# Nanobody design against a putative phage head-tail adaptor

The target is a putative phage head-tail adaptor, or possibly one domain of it.

Target sequence: MADNRSAGSLYYKVALYKREMVSDGMGNEVGQWVEQFQTRAEFIHLRGGESVLAARLQGKHTQVIRVRNSSNTRLISTDWMLRDVRTGKSFNIRDIEHEVNRQFISLTCESGVATG

Starting nanobody, numbered sequentially along the chain: QVQLVESGGGLVQAGGSLRLSCAASGFTLSFASSYWYRQAPGKEREWVAAIISGNGNTRYADSVKGRFTISRDNAKNTVYLQMNSLKPEDTAVYYCNVLLFQSRSGFGDYWGQGTQVTVSA

Predicted structure:
């Protein structure tokens, strides 16, 4: 019973953003992050794996974020970004894995890279 | 270079009002969604309000709906948070945040230094 409550472990709310080019009204185009949708998510804790350790040595923090498979989440691409709505923490999406049972999609995300 | 500078915080009695400003430089605000967050002592930062790029639609956390208004003045490249009917539980440091496109880092995520709001009973 509790196992079927994996949806209950979707405590986080995340916003998914696509890069889009828009006109600045003066003949130029600029890129923006455009919110596509919000969805519930599970943040999966990763411990000590070699890929996590390698990312840490490069100053990156890997986070696996799991969302329900839906018409919206199937649109997610690795050039999108994701944000924890409550806290504002932002993540790049590096890999997308559709789980075998097709109920969930696992996103391998990174944060903590130094930005200007 | 991108900078965000918040101002307008202070001490106010419950029921009072404040207007926070976030002056942006190094980019055009209307091309980015802008956000206000707040963090009370000992608590995790929480979202307060958003104004979406392009269409300018606004969103609010339930705890502030009807009391706070986010707006943008494109001529001054500034986003505002008008806070009315303030309560002691609104006491926090308020942060301005924008999401910008950044091809190399991918985060595109800029935060101001924050401005303190203190609401006394």
């Amino acid at each position: 019973m509790a196992d079927n409550r994996s949806a209950g472990s979707l405590y986080y709310k995340v916003a998914l953003y696509k890069r889009e080019m828009v006109s600045d009204g003066m003949g130029n185009e600029v890129g923006q992050w455009v919110e596509q949708f919000q969805t519930r998510a599970e943040f999966i804790h990763l411990r000590g794996g070699e890929s996590v350790l390698a990312a840490r040595l490069q100053g990156k923090h890997t986070q696996v974020i799991r969302v329900r498979n839906s018409s919206n989440t199937r649109l997610i691409s690795t050039d999108w970004m994701l944000r924890d709505v409550r806290t504002g923490k932002s993540f790049n999406i590096r890999d997308i894995e559709h789980e075998v049972n097709r109920q969930f999609i696992s996103l391998t995300c990174e944060s903590g890279v130094a930005t200007g | 270079q991108v900078q965000l500078v918040e101002s307008g915080g202070g001490l106010v009695q419950a029921g009072g009002s404040l207007r926070l400003s976030c002056a942006a430089s190094g980019f055009t605000l209307s091309f980015a969604s802008s956000y206000w967050y707040r963090q009370a002592p000992g608590k995790e930062r929480e979202w307060v309000a958003a104004i979406i790029s392009g269409n300018g639609n606004t969103r609010y956390a339930d705890s502030v709906k009807g009391r706070f208004t986010i707006s943008r003045d494109n001529a001054k490249n500034t986003v505002y948070l008008q806070m009315n009917s303030l309560k002691p539980e609104d006491t926090a440091v308020y942060y301005c945040n924008v999401l910008l496109f950044q091809s190399r880092s991918g985060f595109g995520d800029y935060w101001g230094q924050g401005t303190q709001v203190t609401v006394s009973a």

All structures and binding outcomes here are computed predictions, and none comes from an assay.

## Round 1: positions 97, 99 and 105

The binder's CDR3 takes three mutations: N to D at position 97, L to A at position 99 and S to G at position 105. N97 hydrogen-bonds to target R83, L99 rests against target Y17, M81 and R83, and S105 only grazes target N92.

Incorporating them is predicted to reduce affinity sharply. No reliable bound structure emerges. Alanine probably leaves a hydrophobic patch underfilled, although the three effects cannot be separated.

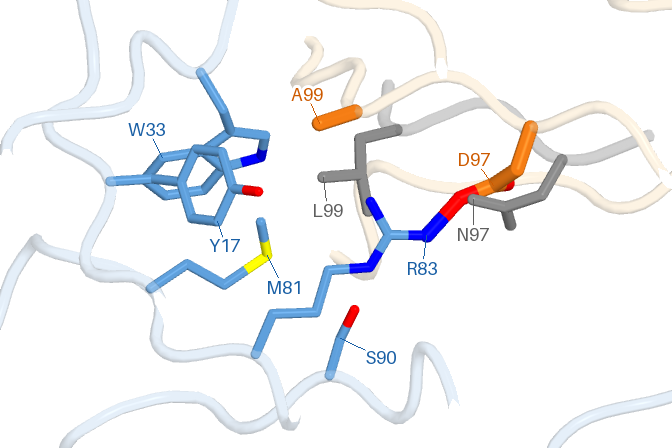
L to A at position 99 and N to D at position 97 near target Y17, M81 and R83, with old side chains gray, new ones orange and target residues blue. These views use one predicted model apiece and draw its polar contacts as dashes; the text counts only contacts that most of the models share.

## Round 2: positions 101 and 102

CDR3 changes from F to E at position 101 and Q to Y at position 102. F101 lies against target R19, G31 and Q32, while Q102 has no consistent partner.

Following these mutations, predicted binding is greatly reduced, and the binder cannot be placed with confidence. Glutamate could in principle pair with target R19, but the lost ring surface likely matters more. The tyrosine may also contribute.

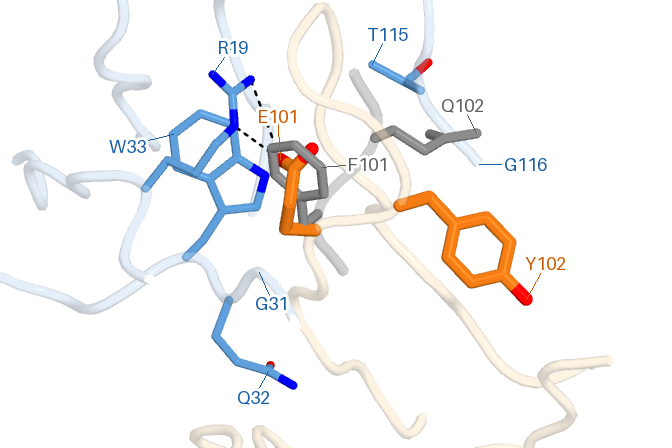
F to E at position 101 and Q to Y at position 102, with target R19, G31, Q32 and W33.

## Round 3: position 33

The mutation is S to V at position 33 in CDR1, where the serine makes no lasting contact.

When binding is computed, valine neither helps nor hurts appreciably, so the baseline stands. It reaches target Y17, and binder Y37 gains a hydrogen bond to the target V85 backbone. However, binder W47 and D109 lose their hydrogen bonds to target R86 and S90. Gains and losses seem to cancel.

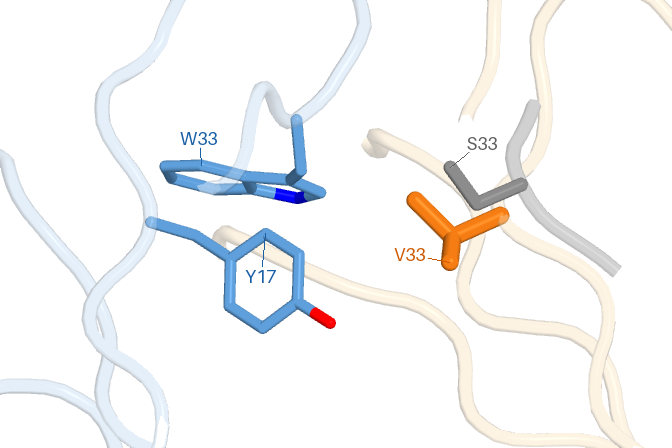
S to V at position 33, beside target Y17 and W33.

## Round 4: positions 35, 97 and 106

This round combines Y to K at position 35 in CDR1 with N to V at position 97 and G to N at position 106 in CDR3. Y35 hydrogen-bonds to target Y17, N97 does so to target R83, and G106 brushes target W33.

If these are introduced, binding is expected to weaken drastically. The model finds no dependable arrangement. Target R83 plausibly suffers twice, since valine cannot hydrogen-bond through its side chain and lysine brings a like charge nearby.

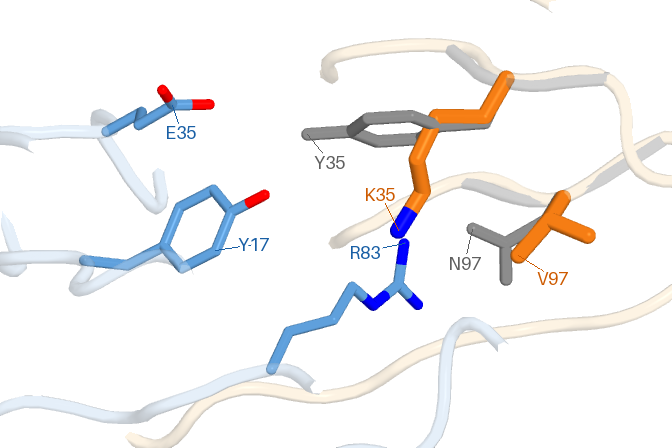
Y to K at position 35 and N to V at position 97, overlaid on the baseline's pose with target Y17, E35 and R83.

## Round 5: position 53

CDR2 changes from S to A at position 53. The serine hydrogen-bonds to target Q32.

What this variant does to predicted binding is reduce it. Alanine still touches target Q32 but has no hydroxyl, and its small methyl group apparently cannot make up for the missing bond.

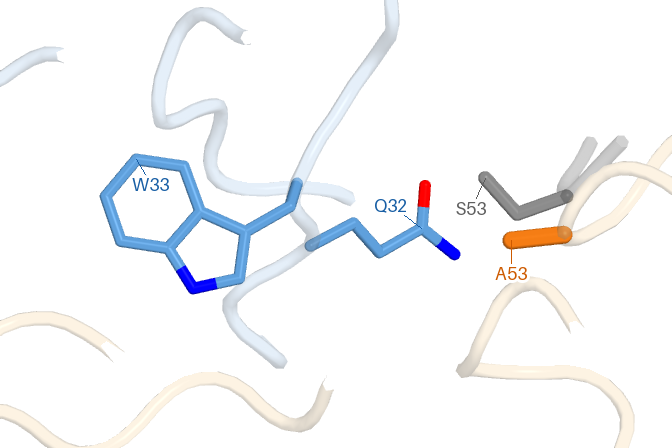
S to A at position 53, with target Q32 and W33.

## Round 6: positions 35 and 54

The mutations are Y to F at position 35 and G to S at position 54. Y35 hydrogen-bonds to target Y17, and G54 in CDR2 has no regular contact.

One would expect this variant to bind more tightly than the baseline, and both mutations are carried forward. F35 only skims target Y17 and R83, while S54 lightly meets target Q32. The tyrosine's hydrogen bond appears dispensable, but these faint contacts do not explain the gain.

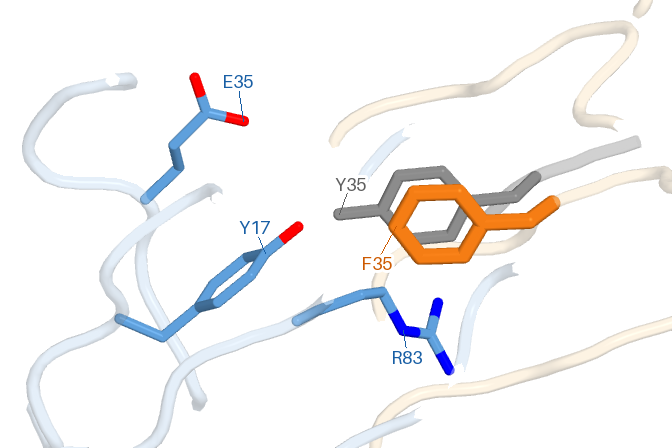
Y to F at position 35, with target Y17, E35 and R83.

## Round 7: positions 31, 33 and 109

CDR1 takes F to Y at position 31 and S to V at position 33, and CDR3 takes D to S at position 109. F31 sits against target D24 and V30, with a backbone hydrogen bond to target Q32. S33 has no stable partner. D109 forms a salt bridge with target R83 and a hydrogen bond to target S90.

Incorporating all three is predicted to boost affinity, and they join the baseline. Y31 extends to target V22, V33 nestles against target Y17 and W33, and S109 makes a backbone hydrogen bond to target T115. Binder F35 settles against target R83, and binder Y37 bonds to the backbone of target V85 and G88. This closer fit may outweigh the lost salt bridge. Valine alone was neutral earlier, so no single mutation earns the credit.

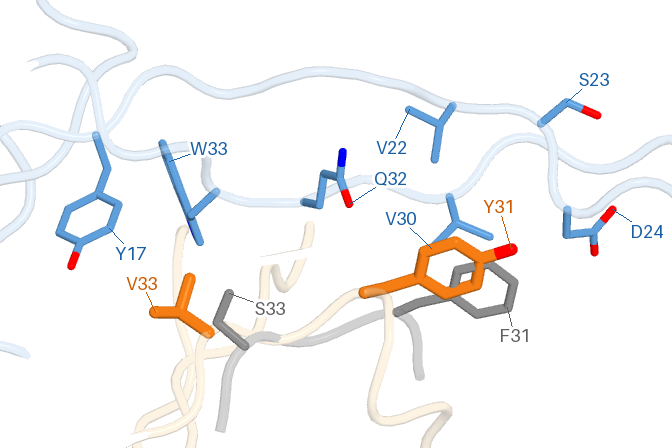
F to Y at position 31 and S to V at position 33, with target Y17, V22, D24, V30 and W33.

## Round 8: positions 31, 99 and 101

The binder takes Y to K at position 31, L to I at position 99 and F to L at position 101. Y31 covers target V22, D24 and V30; L99 meets target Y17, W33 and M81; and F101 spans target R19, G31, Q32 and W33.

Following these mutations, modelled binding is much reduced. K31 leaves its patch and merely grazes target Q32, I99 loses target Y17, and L101 loses target Q32. Backbone hydrogen bonds from binder S105 and G106 also disappear. Even conservative swaps change shape, and thinner packing at all three sites is the likely cost.

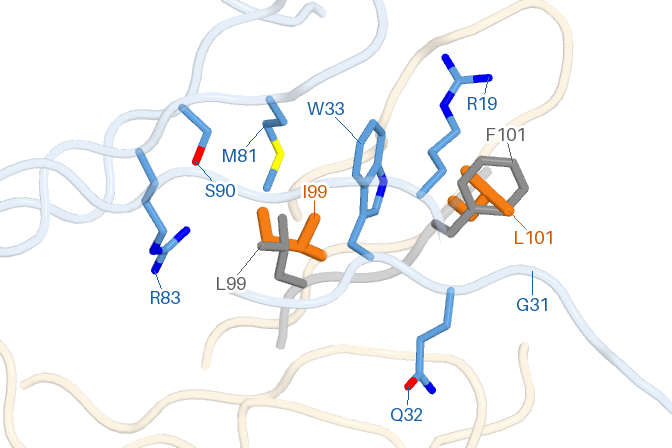
F to L at position 101 and L to I at position 99, with target R19, Q32, W33 and M81.

## Round 9: positions 53 and 106

This round pairs S to M at position 53 with G to D at position 106. In this baseline S53 has no persistent contact, while G106 makes a backbone hydrogen bond to target W33.

Computed for the pair, binding suffers. M53 finds no partner. D106 hydrogen-bonds to target N92, but the bond from position 106 to target W33 goes, as does that from binder S105 to target N92. Although binder L100 gains a backbone bond to target W33, replacing the flexible glycine may distort the loop.

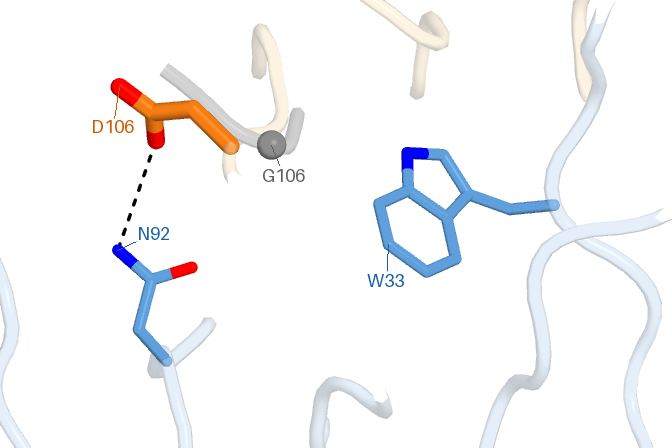
G to D at position 106, with target W33 and N92.

## Round 10: position 53

The mutation is S to I at position 53, where the serine currently lacks a steady partner.

If isoleucine is introduced, binding is expected to stay about the same, and the baseline is kept. It leans on target Q32, while binder F107 loses touch with target G112. Unlike alanine earlier, it removes no established hydrogen bond, which may be why it is tolerated.

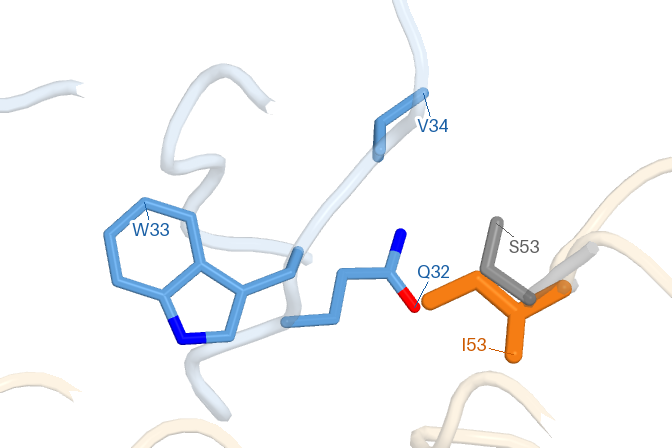
S to I at position 53, with target Q32, W33 and V34.

## Round 11: position 52

CDR2 changes from I to S at position 52. The isoleucine presses against target E35.

What this variant does to predicted binding is improve it, and it becomes the baseline. S52 makes no lasting contact itself, but binder S53 regains its hydrogen bond to target Q32, and binder L100 gains a backbone bond to target W33. Removing a bulky hydrophobic group beside a carboxylate probably lets the loops seat better.

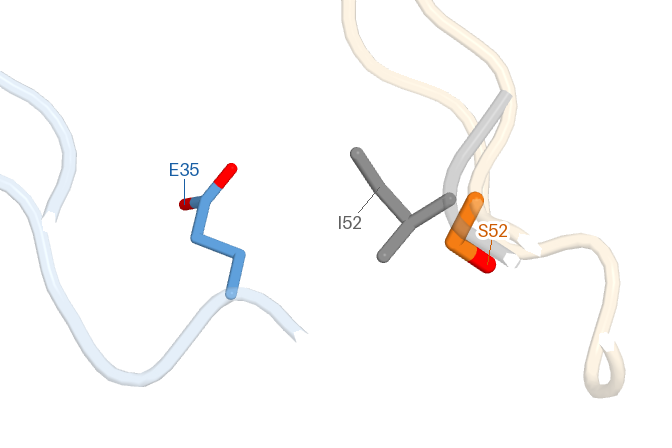
I to S at position 52, beside target E35.

## Round 12: positions 99, 100 and 109

CDR3 takes L to F at position 99, L to Y at position 100 and S to T at position 109. L99 contacts target Y17, W33 and M81, L100 makes a backbone hydrogen bond to target W33, and S109 brushes target R83 and G88.

One would expect this variant to bind more weakly. F99 additionally reaches target S90, but Y100 loses the backbone bond, binder V33 parts from target W33, and T109 makes only glancing contacts. The larger rings may crowd the area around target W33.

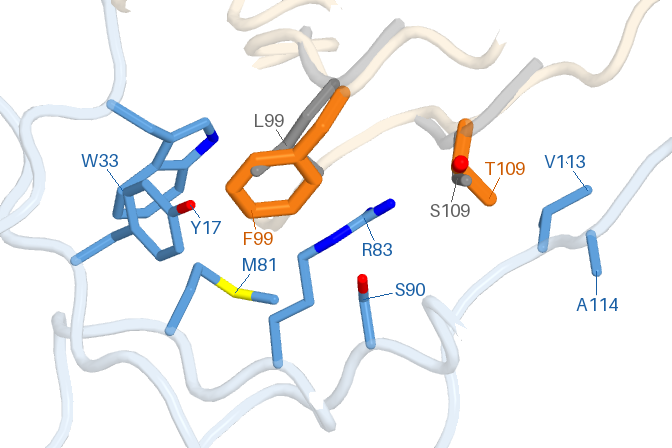
L to F at position 99 and S to T at position 109, with target Y17, W33, M81, R83 and S90.

## Round 13: position 107

The mutation is F to Y at position 107. This CDR3 ring lies among target W33, M81, S90, F91 and N92.

Incorporating tyrosine is predicted to leave affinity essentially unaltered, so it is not retained. It keeps those contacts and hydrogen-bonds to the backbone of target S90 and G112. The new bonds may only repay the cost of taking the hydroxyl out of water.

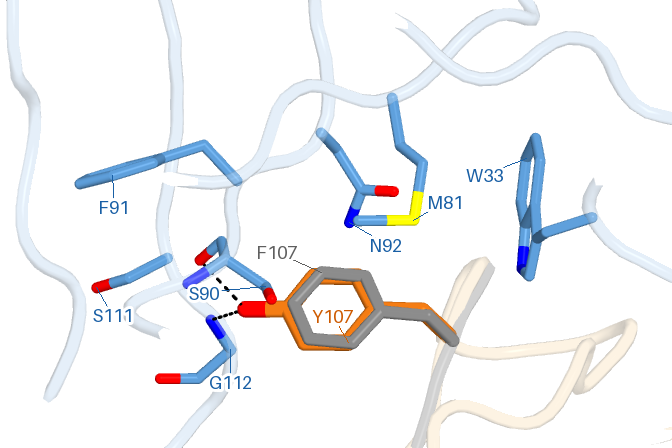
F to Y at position 107, with target W33, M81, S90, N92 and G112.

## Round 14: positions 31 and 105

The binder takes Y to F at position 31 and S to A at position 105. Y31 rests on target V22 and V30, and S105 makes a backbone hydrogen bond to target N92.

Following these mutations, computed binding is about unchanged, and the baseline stays. F31 holds the same patch and adds target D24, while A105 keeps the backbone bond. Binder V33 slips from target Y17 and W33. Neither hydroxyl appears essential.

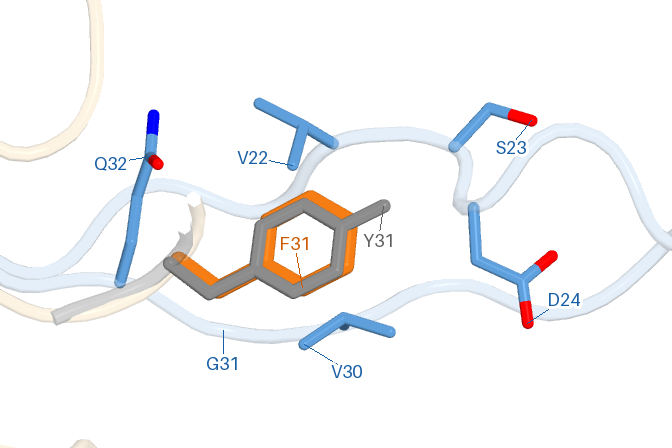
Y to F at position 31, with target V22, D24 and V30.

## Round 15: positions 31 and 101

The mutations are Y to M at position 31 and F to Y at position 101. Y31 contacts target V22 and V30, and F101 covers target R19, G31, Q32 and W33.

In the prediction, the pair neither helps nor hurts binding, and it is set aside. M31 keeps both valines and adds target Q32, and Y101 preserves the ring's contacts, though binder V33 again loses target Y17 and W33. Position 31 seems to need hydrophobic bulk rather than a ring specifically.

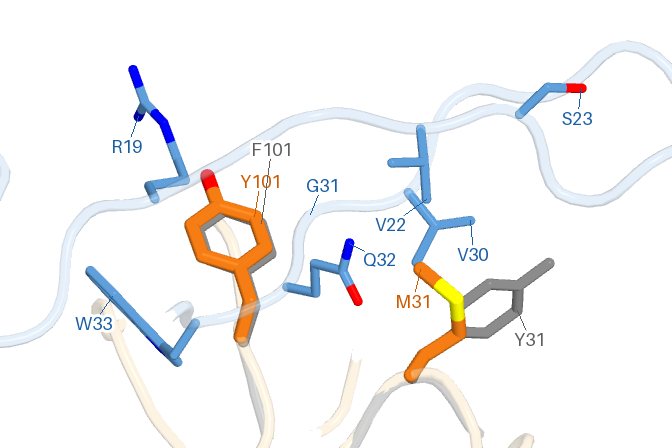
F to Y at position 101 and Y to M at position 31, with target R19, V22, V30, Q32 and W33.

## Round 16: position 109

The mutation is S to N at position 109, where the serine lightly touches target R83 and G88.

If asparagine is introduced, binding is expected to stay about the same, so serine remains. N109 hydrogen-bonds to target R83 and the target G88 backbone, but binder L100 loses its bond to target W33. The exchange appears even.

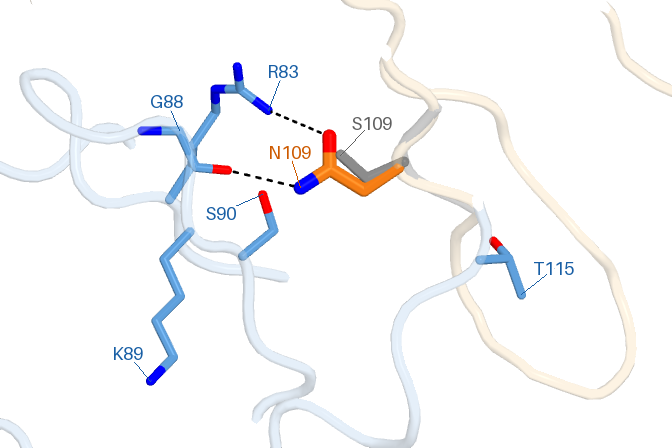
S to N at position 109, with target R83 and G88.

## The resulting design

The best design is the baseline from round 11, which differs from the start by Y31, V33, F35, S52, S54 and S109. Its interface is modelled with confidence, and it is predicted to bind far better than the starting nanobody.

Final sequence: QVQLVESGGGLVQAGGSLRLSCAASGFTLSYAVSFWYRQAPGKEREWVAAISSSNGNTRYADSVKGRFTISRDNAKNTVYLQMNSLKPEDTAVYYCNVLLFQSRSGFGSYWGQGTQVTVSA

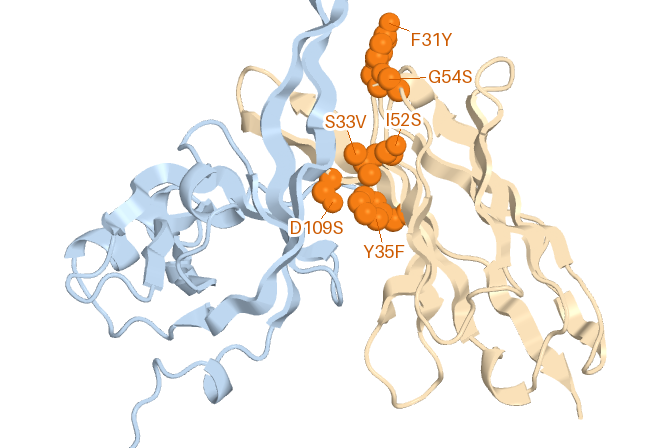
The final complex, with the target pale blue, the binder pale orange and side chains that differ from the start as orange spheres.

## What the target wants from a binder

The predictions favor hydrophobic cover over the target's strands around Y17, W33 and M81, supplied by binder V33, L99 and F107. Leucine is the safest choice at 99, since alanine, isoleucine and phenylalanine appear only in weaker combinations. Binder positions 101 and 107 accept F or Y, and position 31 accepts Y, F or M against target V22 and V30.

Polar contacts surround this core. Binder Y37 and N97 hydrogen-bond to target R83, with F35 alongside, and binder E44 and R59 form salt bridges with target R86 and E35. Small polar residues suit CDR2, where S52 seems to make room and S53 and S54 bond to target Q32. Binder L100, S105 and G106 hold target W33 and N92 through backbone bonds, so glycine at 106 is worth preserving. Position 109 does well with S or N and needs no charge.

The predictions disfavor charges at binder positions 31, 35 and 101, replacing N97, and added bulk at 99 and 100, though each was tested only alongside other mutations. Extra hydrogen bonds at 107 or 109 bring no predicted gain on their own.